Researcher: This site on a PqqD family protein from Bacteroidia mixes greasy helical side chains with amides and charged groups. How does a nanobody cover the first kind without leaving the others short of water or partners?

The target sequence is: MKIKENYRVREIAGENLIVEQGKSQADMTKVISLNNTALFLWKELKGNDFSLEDVAHVLMNHYSIPKEQALIDAQKWVNALSSCGVIG

The starting nanobody is: QVQLVESGGGLVQAGDSLTLSCAASGRTSSLDTMGWFRQHPGKEREFVASILVFFGSKYYADSVKGRFTISRDDVKNMVYLQMNSLKPEDTAVYYCAANKHYSYSNYPEDYDYWGQGTQVTVSS

A model of the two together, with the target as the first chain:
């Protein structure tokens, strides 16, 4: 799976929002706000093909967490971005 | 600065249900984890439940697993603790807590922000 090339993260009013390239700020009613950890995953995985296990490994390599937990959180991250059509 | 305010505590009977609420305000975009701790009289604060702010992953102490449910309203920056099948041993002051880093700590020392607590009393 891959983050689609027409999406970017922009900081707006202290929040990191996923926005579709070429759309105005007024059209962002469906965007997701990323907290620091979710944004870290975006930055590490943007531009790459990745599996669920790849997302989990990024979490494990940067944070001291168990593999089982990393897989749960990786699945949640993928689900959140997929629900907005940001990854495919 | 993040401020946390608990509500919903009270006196209930064993077997009853109760919902605690925690409102977060201030620089909440920096939060990674929110959760609940409780303090029995004369004891240290103990972990009850936590939820990751973005990921939504939930964790429970063994003593409450299956009876308590943590949830979060992203839009309102609210965290809830639904407490079912309450027992007298659940009697405590319940504290909302939050931290800025991604971790699965059950230790109070790893949480950056705390509410003032709400009393829950379960009579037999």

Modeller: Every structure and effect here comes from a computed assessment of the interface, not from measurement. Numbering is sequential along each chain, with no antibody scheme.

At the start, the binder's CDR1 hydrogen-bonds to target G14, N35 and T37. CDR2 sets F54 and F55 around target W77, and its Y59 bonds to target Q69. Binder S57, Y102 and Y104 all bond to target D73.

Researcher: Before I order V53->Y, is it predicted to hurt binding?

Modeller: Yes, predicted binding suffers, so the starting design remains the running best. This CDR2 residue only grazes target N35, as valine or as tyrosine. Elsewhere, binder Y104 gains contact with target P66 but loses its hydrogen bond to target D73, which may be the cost.

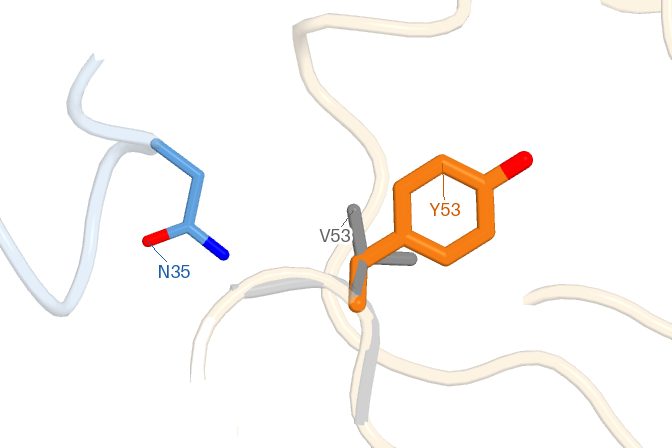
V53->Y beside target N35, with the old side chain gray, the new one orange and target residues blue. Each close-up shows one of several predicted models, with close polar atoms joined by dashes; a bond that most other predictions lack is treated as absent in the text.

Researcher: Does S30->T favour or disfavour binding?

Modeller: It does neither in the prediction, and serine stays. S30 in CDR1 just brushes target N36, and threonine makes no lasting contact, so there seems little to lose.

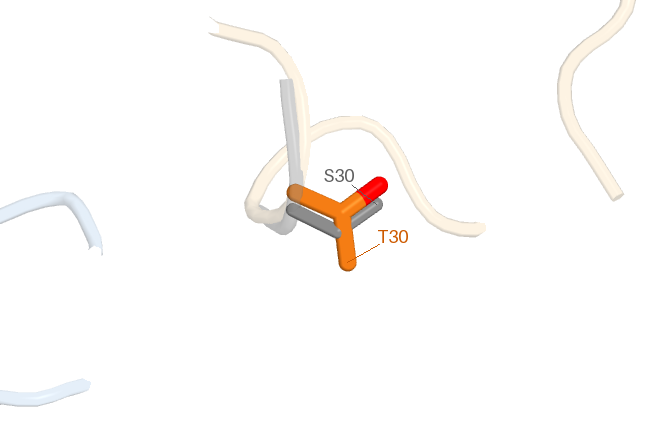
S30->T, with no target residue close enough to draw.

Researcher: Does Y102->F strengthen the binder's hold?

Modeller: No, predicted binding gets far weaker. Y102 in CDR3 lies against target T37, L59, Y63, I65 and D73, and hydrogen-bonds to that aspartate. The mutant cannot be placed reliably. Since only the hydroxyl is removed, its bond to the carboxylate is probably essential to the arrangement.

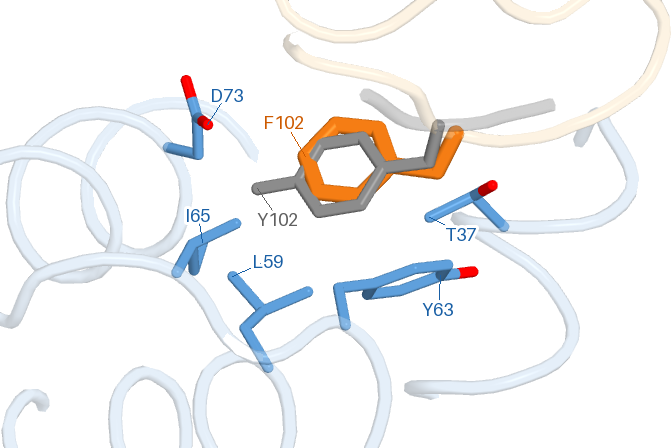
Y102->F with target T37, L59, Y63, I65 and D73.

Researcher: Would F55->H hurt binding?

Modeller: Yes, modelled binding suffers badly. F55 in CDR2 sits among target T37, L41, D73, K76 and W77, and histidine yields no dependable binding geometry. Its ring is smaller and more polar, likely a poor match for the leucine and tryptophan.

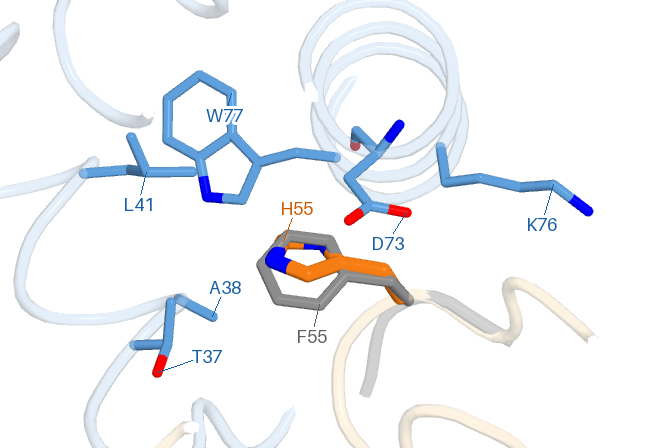
F55->H laid onto the earlier design's pose, with target T37, L41, D73, K76 and W77.

Researcher: Comment on whether F55->R favours binding.

Modeller: It strongly disfavours predicted binding, and the mutant finds no convincing position. Target D73 might look like a salt-bridge partner, but arginine would probably bring charge into the greasy space that the phenyl ring fills.

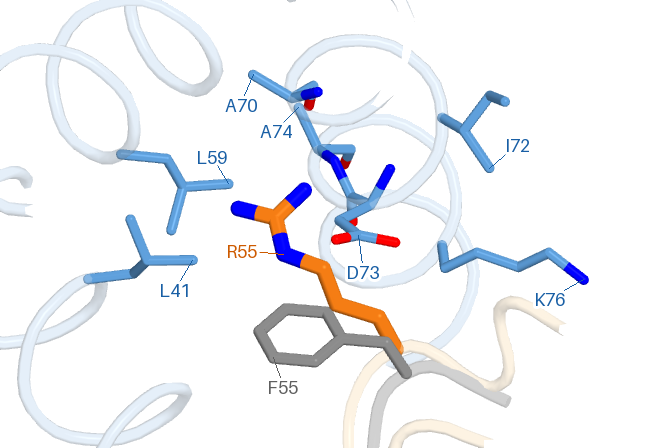
F55->R laid onto the earlier design's pose, with target residues including L41, L59, D73 and K76.

Researcher: Does Y104->N tighten the hold?

Modeller: No, predicted binding stays roughly where it was, and tyrosine is kept. Y104 in CDR3 rests on target I65 and Q69 and bonds to target D73, whereas asparagine touches target P66 instead. The ring and its bond appear dispensable here, so losing that bond may not fully explain the V53->Y result.

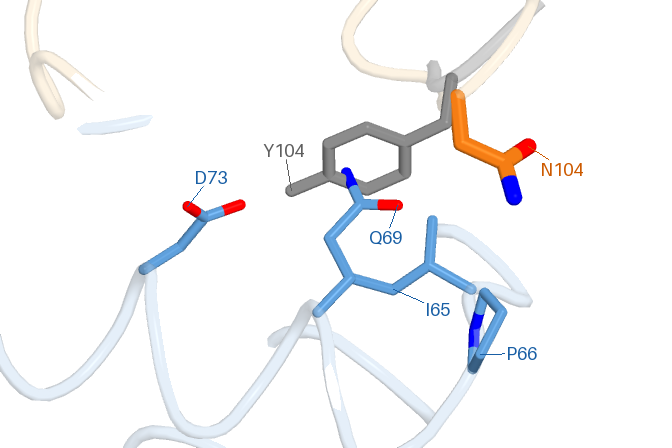
Y104->N with target I65, P66, Q69 and D73.

Researcher: Before F54->L goes on the order sheet, does it hurt binding?

Modeller: Yes, computed binding falls sharply. F54 in CDR2 spans target I32, L34, N35, A38, W77 and A80, and with leucine the placement becomes uncertain. Leucine is also hydrophobic, which suggests that this patch needs the reach or flat face of a ring.

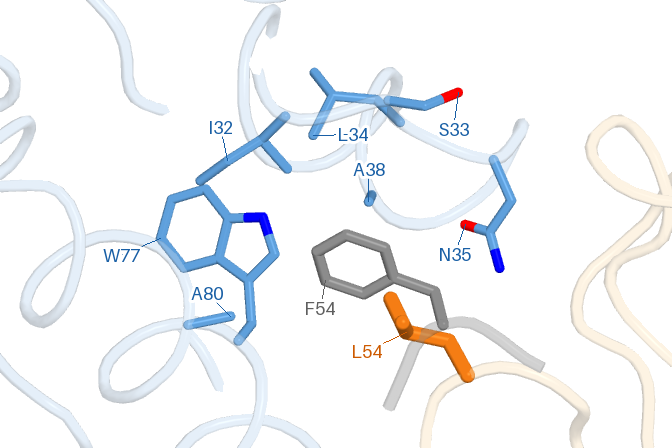
F54->L with target I32, L34, N35, A38, W77 and A80.

Researcher: Is Y59->F favourable or unfavourable?

Modeller: It favours predicted binding, and this mutant becomes the running best. Y59 in CDR2 hydrogen-bonds to target Q69, while phenylalanine leans against the same residue. A bond to a flexible amide may earn little over bonds to water, so simple packing could serve better. The same hydroxyl removal thus has opposite effects at binder positions 59 and 102.

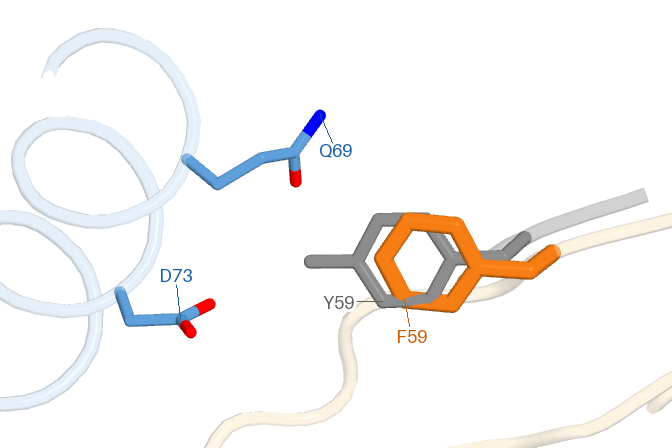
Y59->F with target Q69 and D73.

Researcher: With F59 carried forward, does Y104->K strengthen binding?

Modeller: No, it is predicted to get much weaker. In the running best, Y104 touches target I65 and Q69 and bonds to target Q69 and D73. Lysine keeps no stable contact, despite the nearby carboxylate, and binder F54 loses target I32. Asparagine is tolerated in the starting design, so the trouble may be lysine's charge and flexibility, or a greater reliance on Y104 once F59 is present.

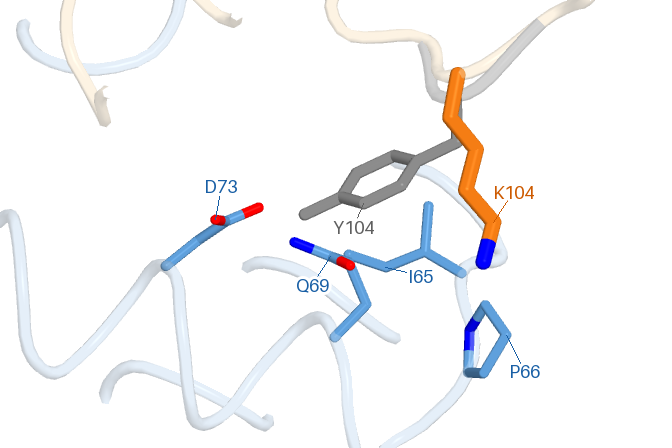
Y104->K with target I65, P66, Q69 and D73.

Researcher: Does F55->M cost any binding?

Modeller: Yes, predicted binding suffers. Methionine keeps contact with target D73 and K76 but gives up target T37, L41 and W77. Binder F54 picks up target L81, apparently without making up the loss. A flexible nonpolar chain seems to do only part of the ring's work.

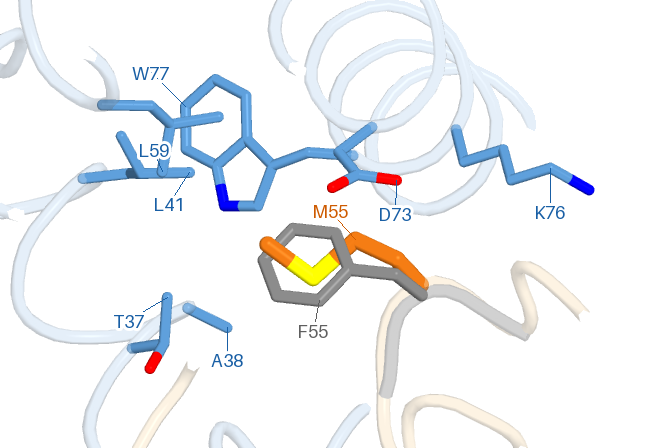
F55->M with target T37, L41, D73, K76 and W77.

Researcher: Which way does S57->F move binding?

Modeller: It heavily disfavours binding in the model. S57 in CDR2 offers its hydroxyl to target D73, and the mutant has no trustworthy docked arrangement. Phenylalanine cannot make that bond and may also crowd the target helix.

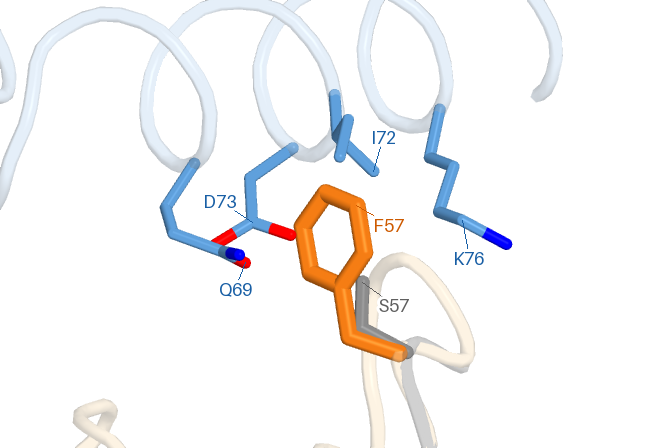
S57->F laid onto the earlier design's pose, with target Q69, I72, D73 and K76.

Researcher: Does F55->N improve the grip?

Modeller: No, expected binding is far weaker, with no clear placement. A short polar amide probably cannot replace the ring against target L41 and W77, and burying it would cost hydration.

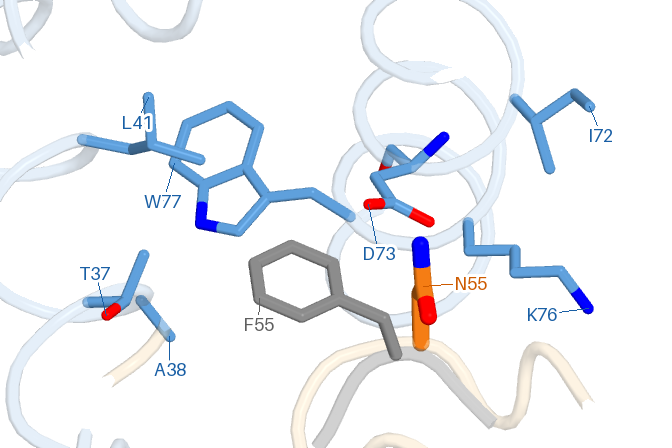
F55->N laid onto the earlier design's pose, with target T37, L41, D73, K76 and W77.

Researcher: If I order F55->I, should I expect binding to suffer?

Modeller: Yes, severely, according to the prediction, which settles on no reliable complex. Isoleucine is greasy but branches near the backbone, so it may lack the shape to reach across target T37, L41 and W77 as phenylalanine does.

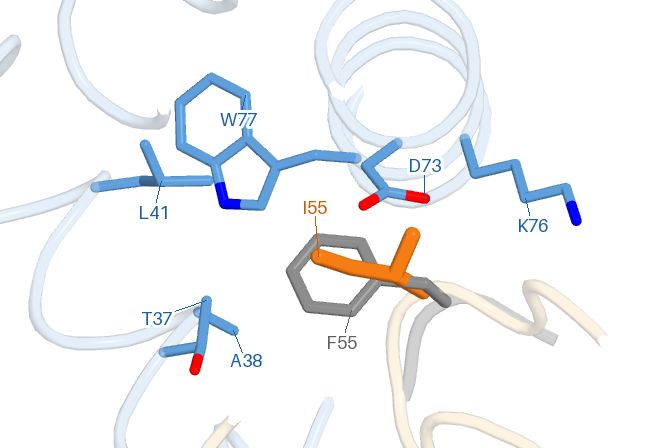
F55->I with target T37, L41, D73, K76 and W77.

Researcher: Does F55->R favour or disfavour binding now that the binder carries F59?

Modeller: It again strongly disfavours predicted binding and leaves the pose unresolved. The mutation at binder position 59 presumably does nothing to make target L41 and W77 welcome a charge in place of the ring.

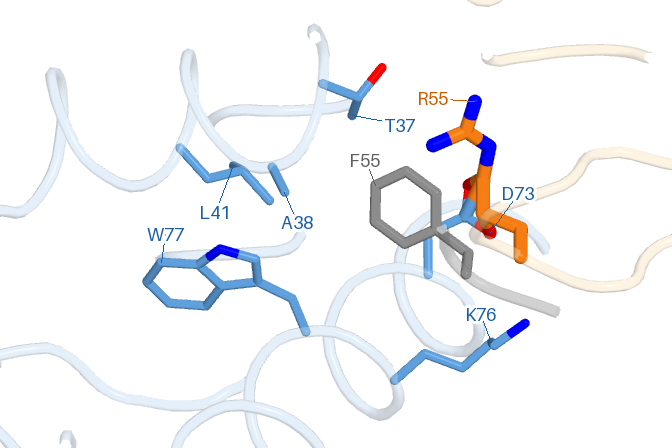
F55->R with target T37, A38, L41, D73, K76 and W77.

Researcher: Does D32->T strengthen the hold?

Modeller: No, modelled binding weakens greatly. D32 in CDR1 hydrogen-bonds to target N35 and T37, near the start of a helix, and the mutant cannot be positioned with confidence. Threonine is neutral and has less reach, so it likely cannot accept those bonds as the carboxylate does.

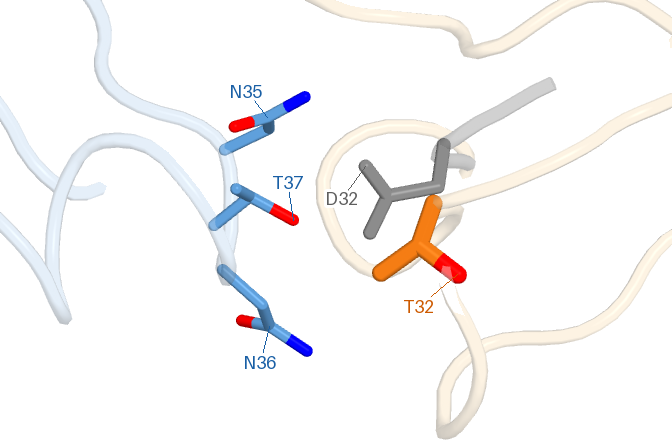
D32->T with target N35, N36 and T37.

Researcher: Before I order L52->G, does it hurt binding?

Modeller: No, it is actually predicted to help, and it joins F59 in the running best. L52 in CDR2 only skims target D73, and glycine has no persistent contact. Binder S57 gains a hydrogen bond to target Q69, while binder Y104 trades packing against target I65 for target D73. Removing the bulk, or freeing the backbone, may let the neighbours settle against the helix.

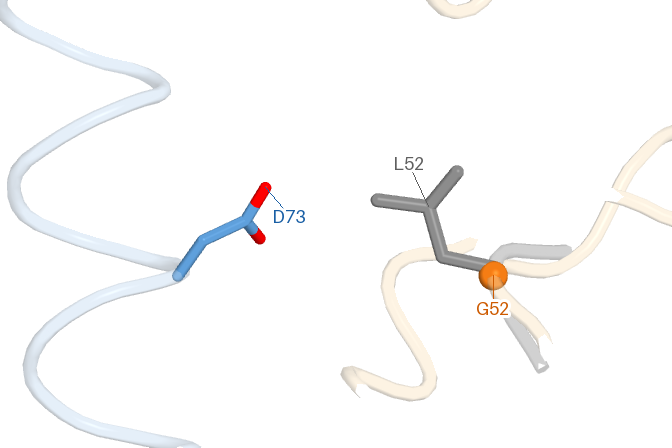
L52->G with target D73.

Researcher: On that background, comment on whether T33->I favours binding.

Modeller: It makes little predicted difference, so threonine stays. Neither side chain at this CDR1 position steadily engages the target. Binder S29 loses its bond to the backbone of target G14, and binder F59 loses contact with target Q69. The contacts do not explain why those losses cost so little.

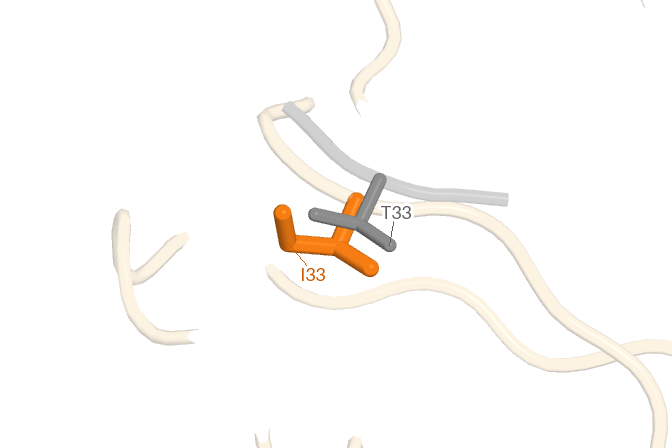
T33->I, with no target residue near enough to draw.

Researcher: Does S57->W strengthen binding?

Modeller: No, predicted binding gets far weaker, and no credible pose emerges. S57 now bonds to both target Q69 and D73. As with phenylalanine, a large ring probably sacrifices the hydroxyl's bonding and overfills the space.

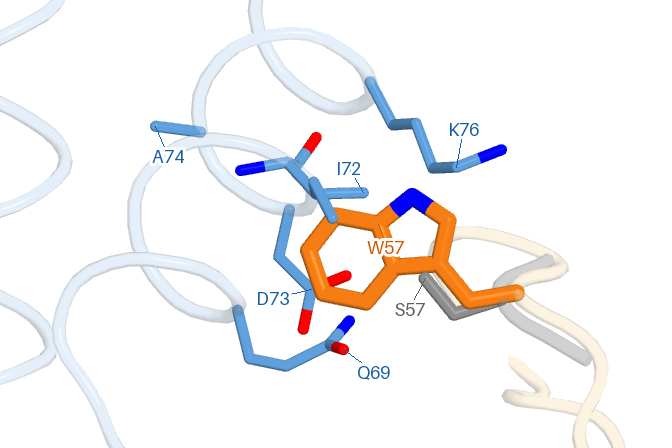
S57->W laid onto the earlier design's pose, with target Q69, I72, D73, A74 and K76.

Researcher: Which design comes out best overall?

Modeller: The one carrying L52->G and Y59->F. Its predicted binding is far better than the starting design's, though the modelled interface is only moderately confident.

Its sequence is: QVQLVESGGGLVQAGDSLTLSCAASGRTSSLDTMGWFRQHPGKEREFVASIGVFFGSKFYADSVKGRFTISRDDVKNMVYLQMNSLKPEDTAVYYCAANKHYSYSNYPEDYDYWGQGTQVTVSS

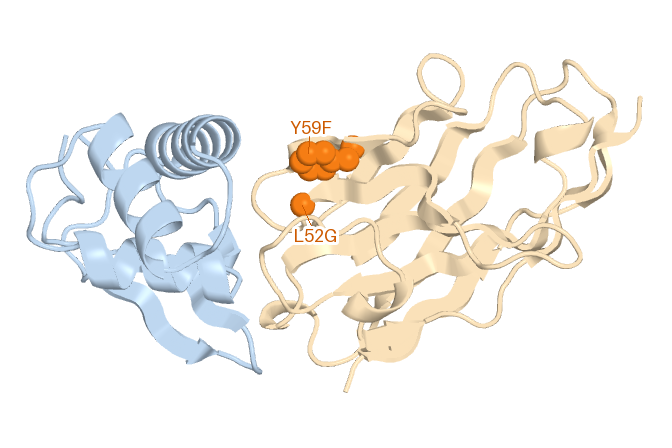
The whole final complex, with the target pale blue, the binder pale orange and the side chains that differ from the start as orange spheres.

Researcher: What does this target want from a binder?

Modeller: The predictions favour phenyl rings at binder positions 54 and 55, covering the patch around target L34, L41 and W77. Around them, they favour specific polar partners: binder D32 for target T37, and the hydroxyls of binder Y102 and a small S57 for target D73. They prefer phenylalanine to tyrosine at binder position 59 and glycine to leucine at 52, while 30, 33 and 104 each tolerate a substitution.

They argue against aliphatic, polar or charged replacements for binder F55, leucine at 54, threonine at 32, tyrosine at 53, large rings at 57, lysine at 104, and removing the hydroxyl from Y102.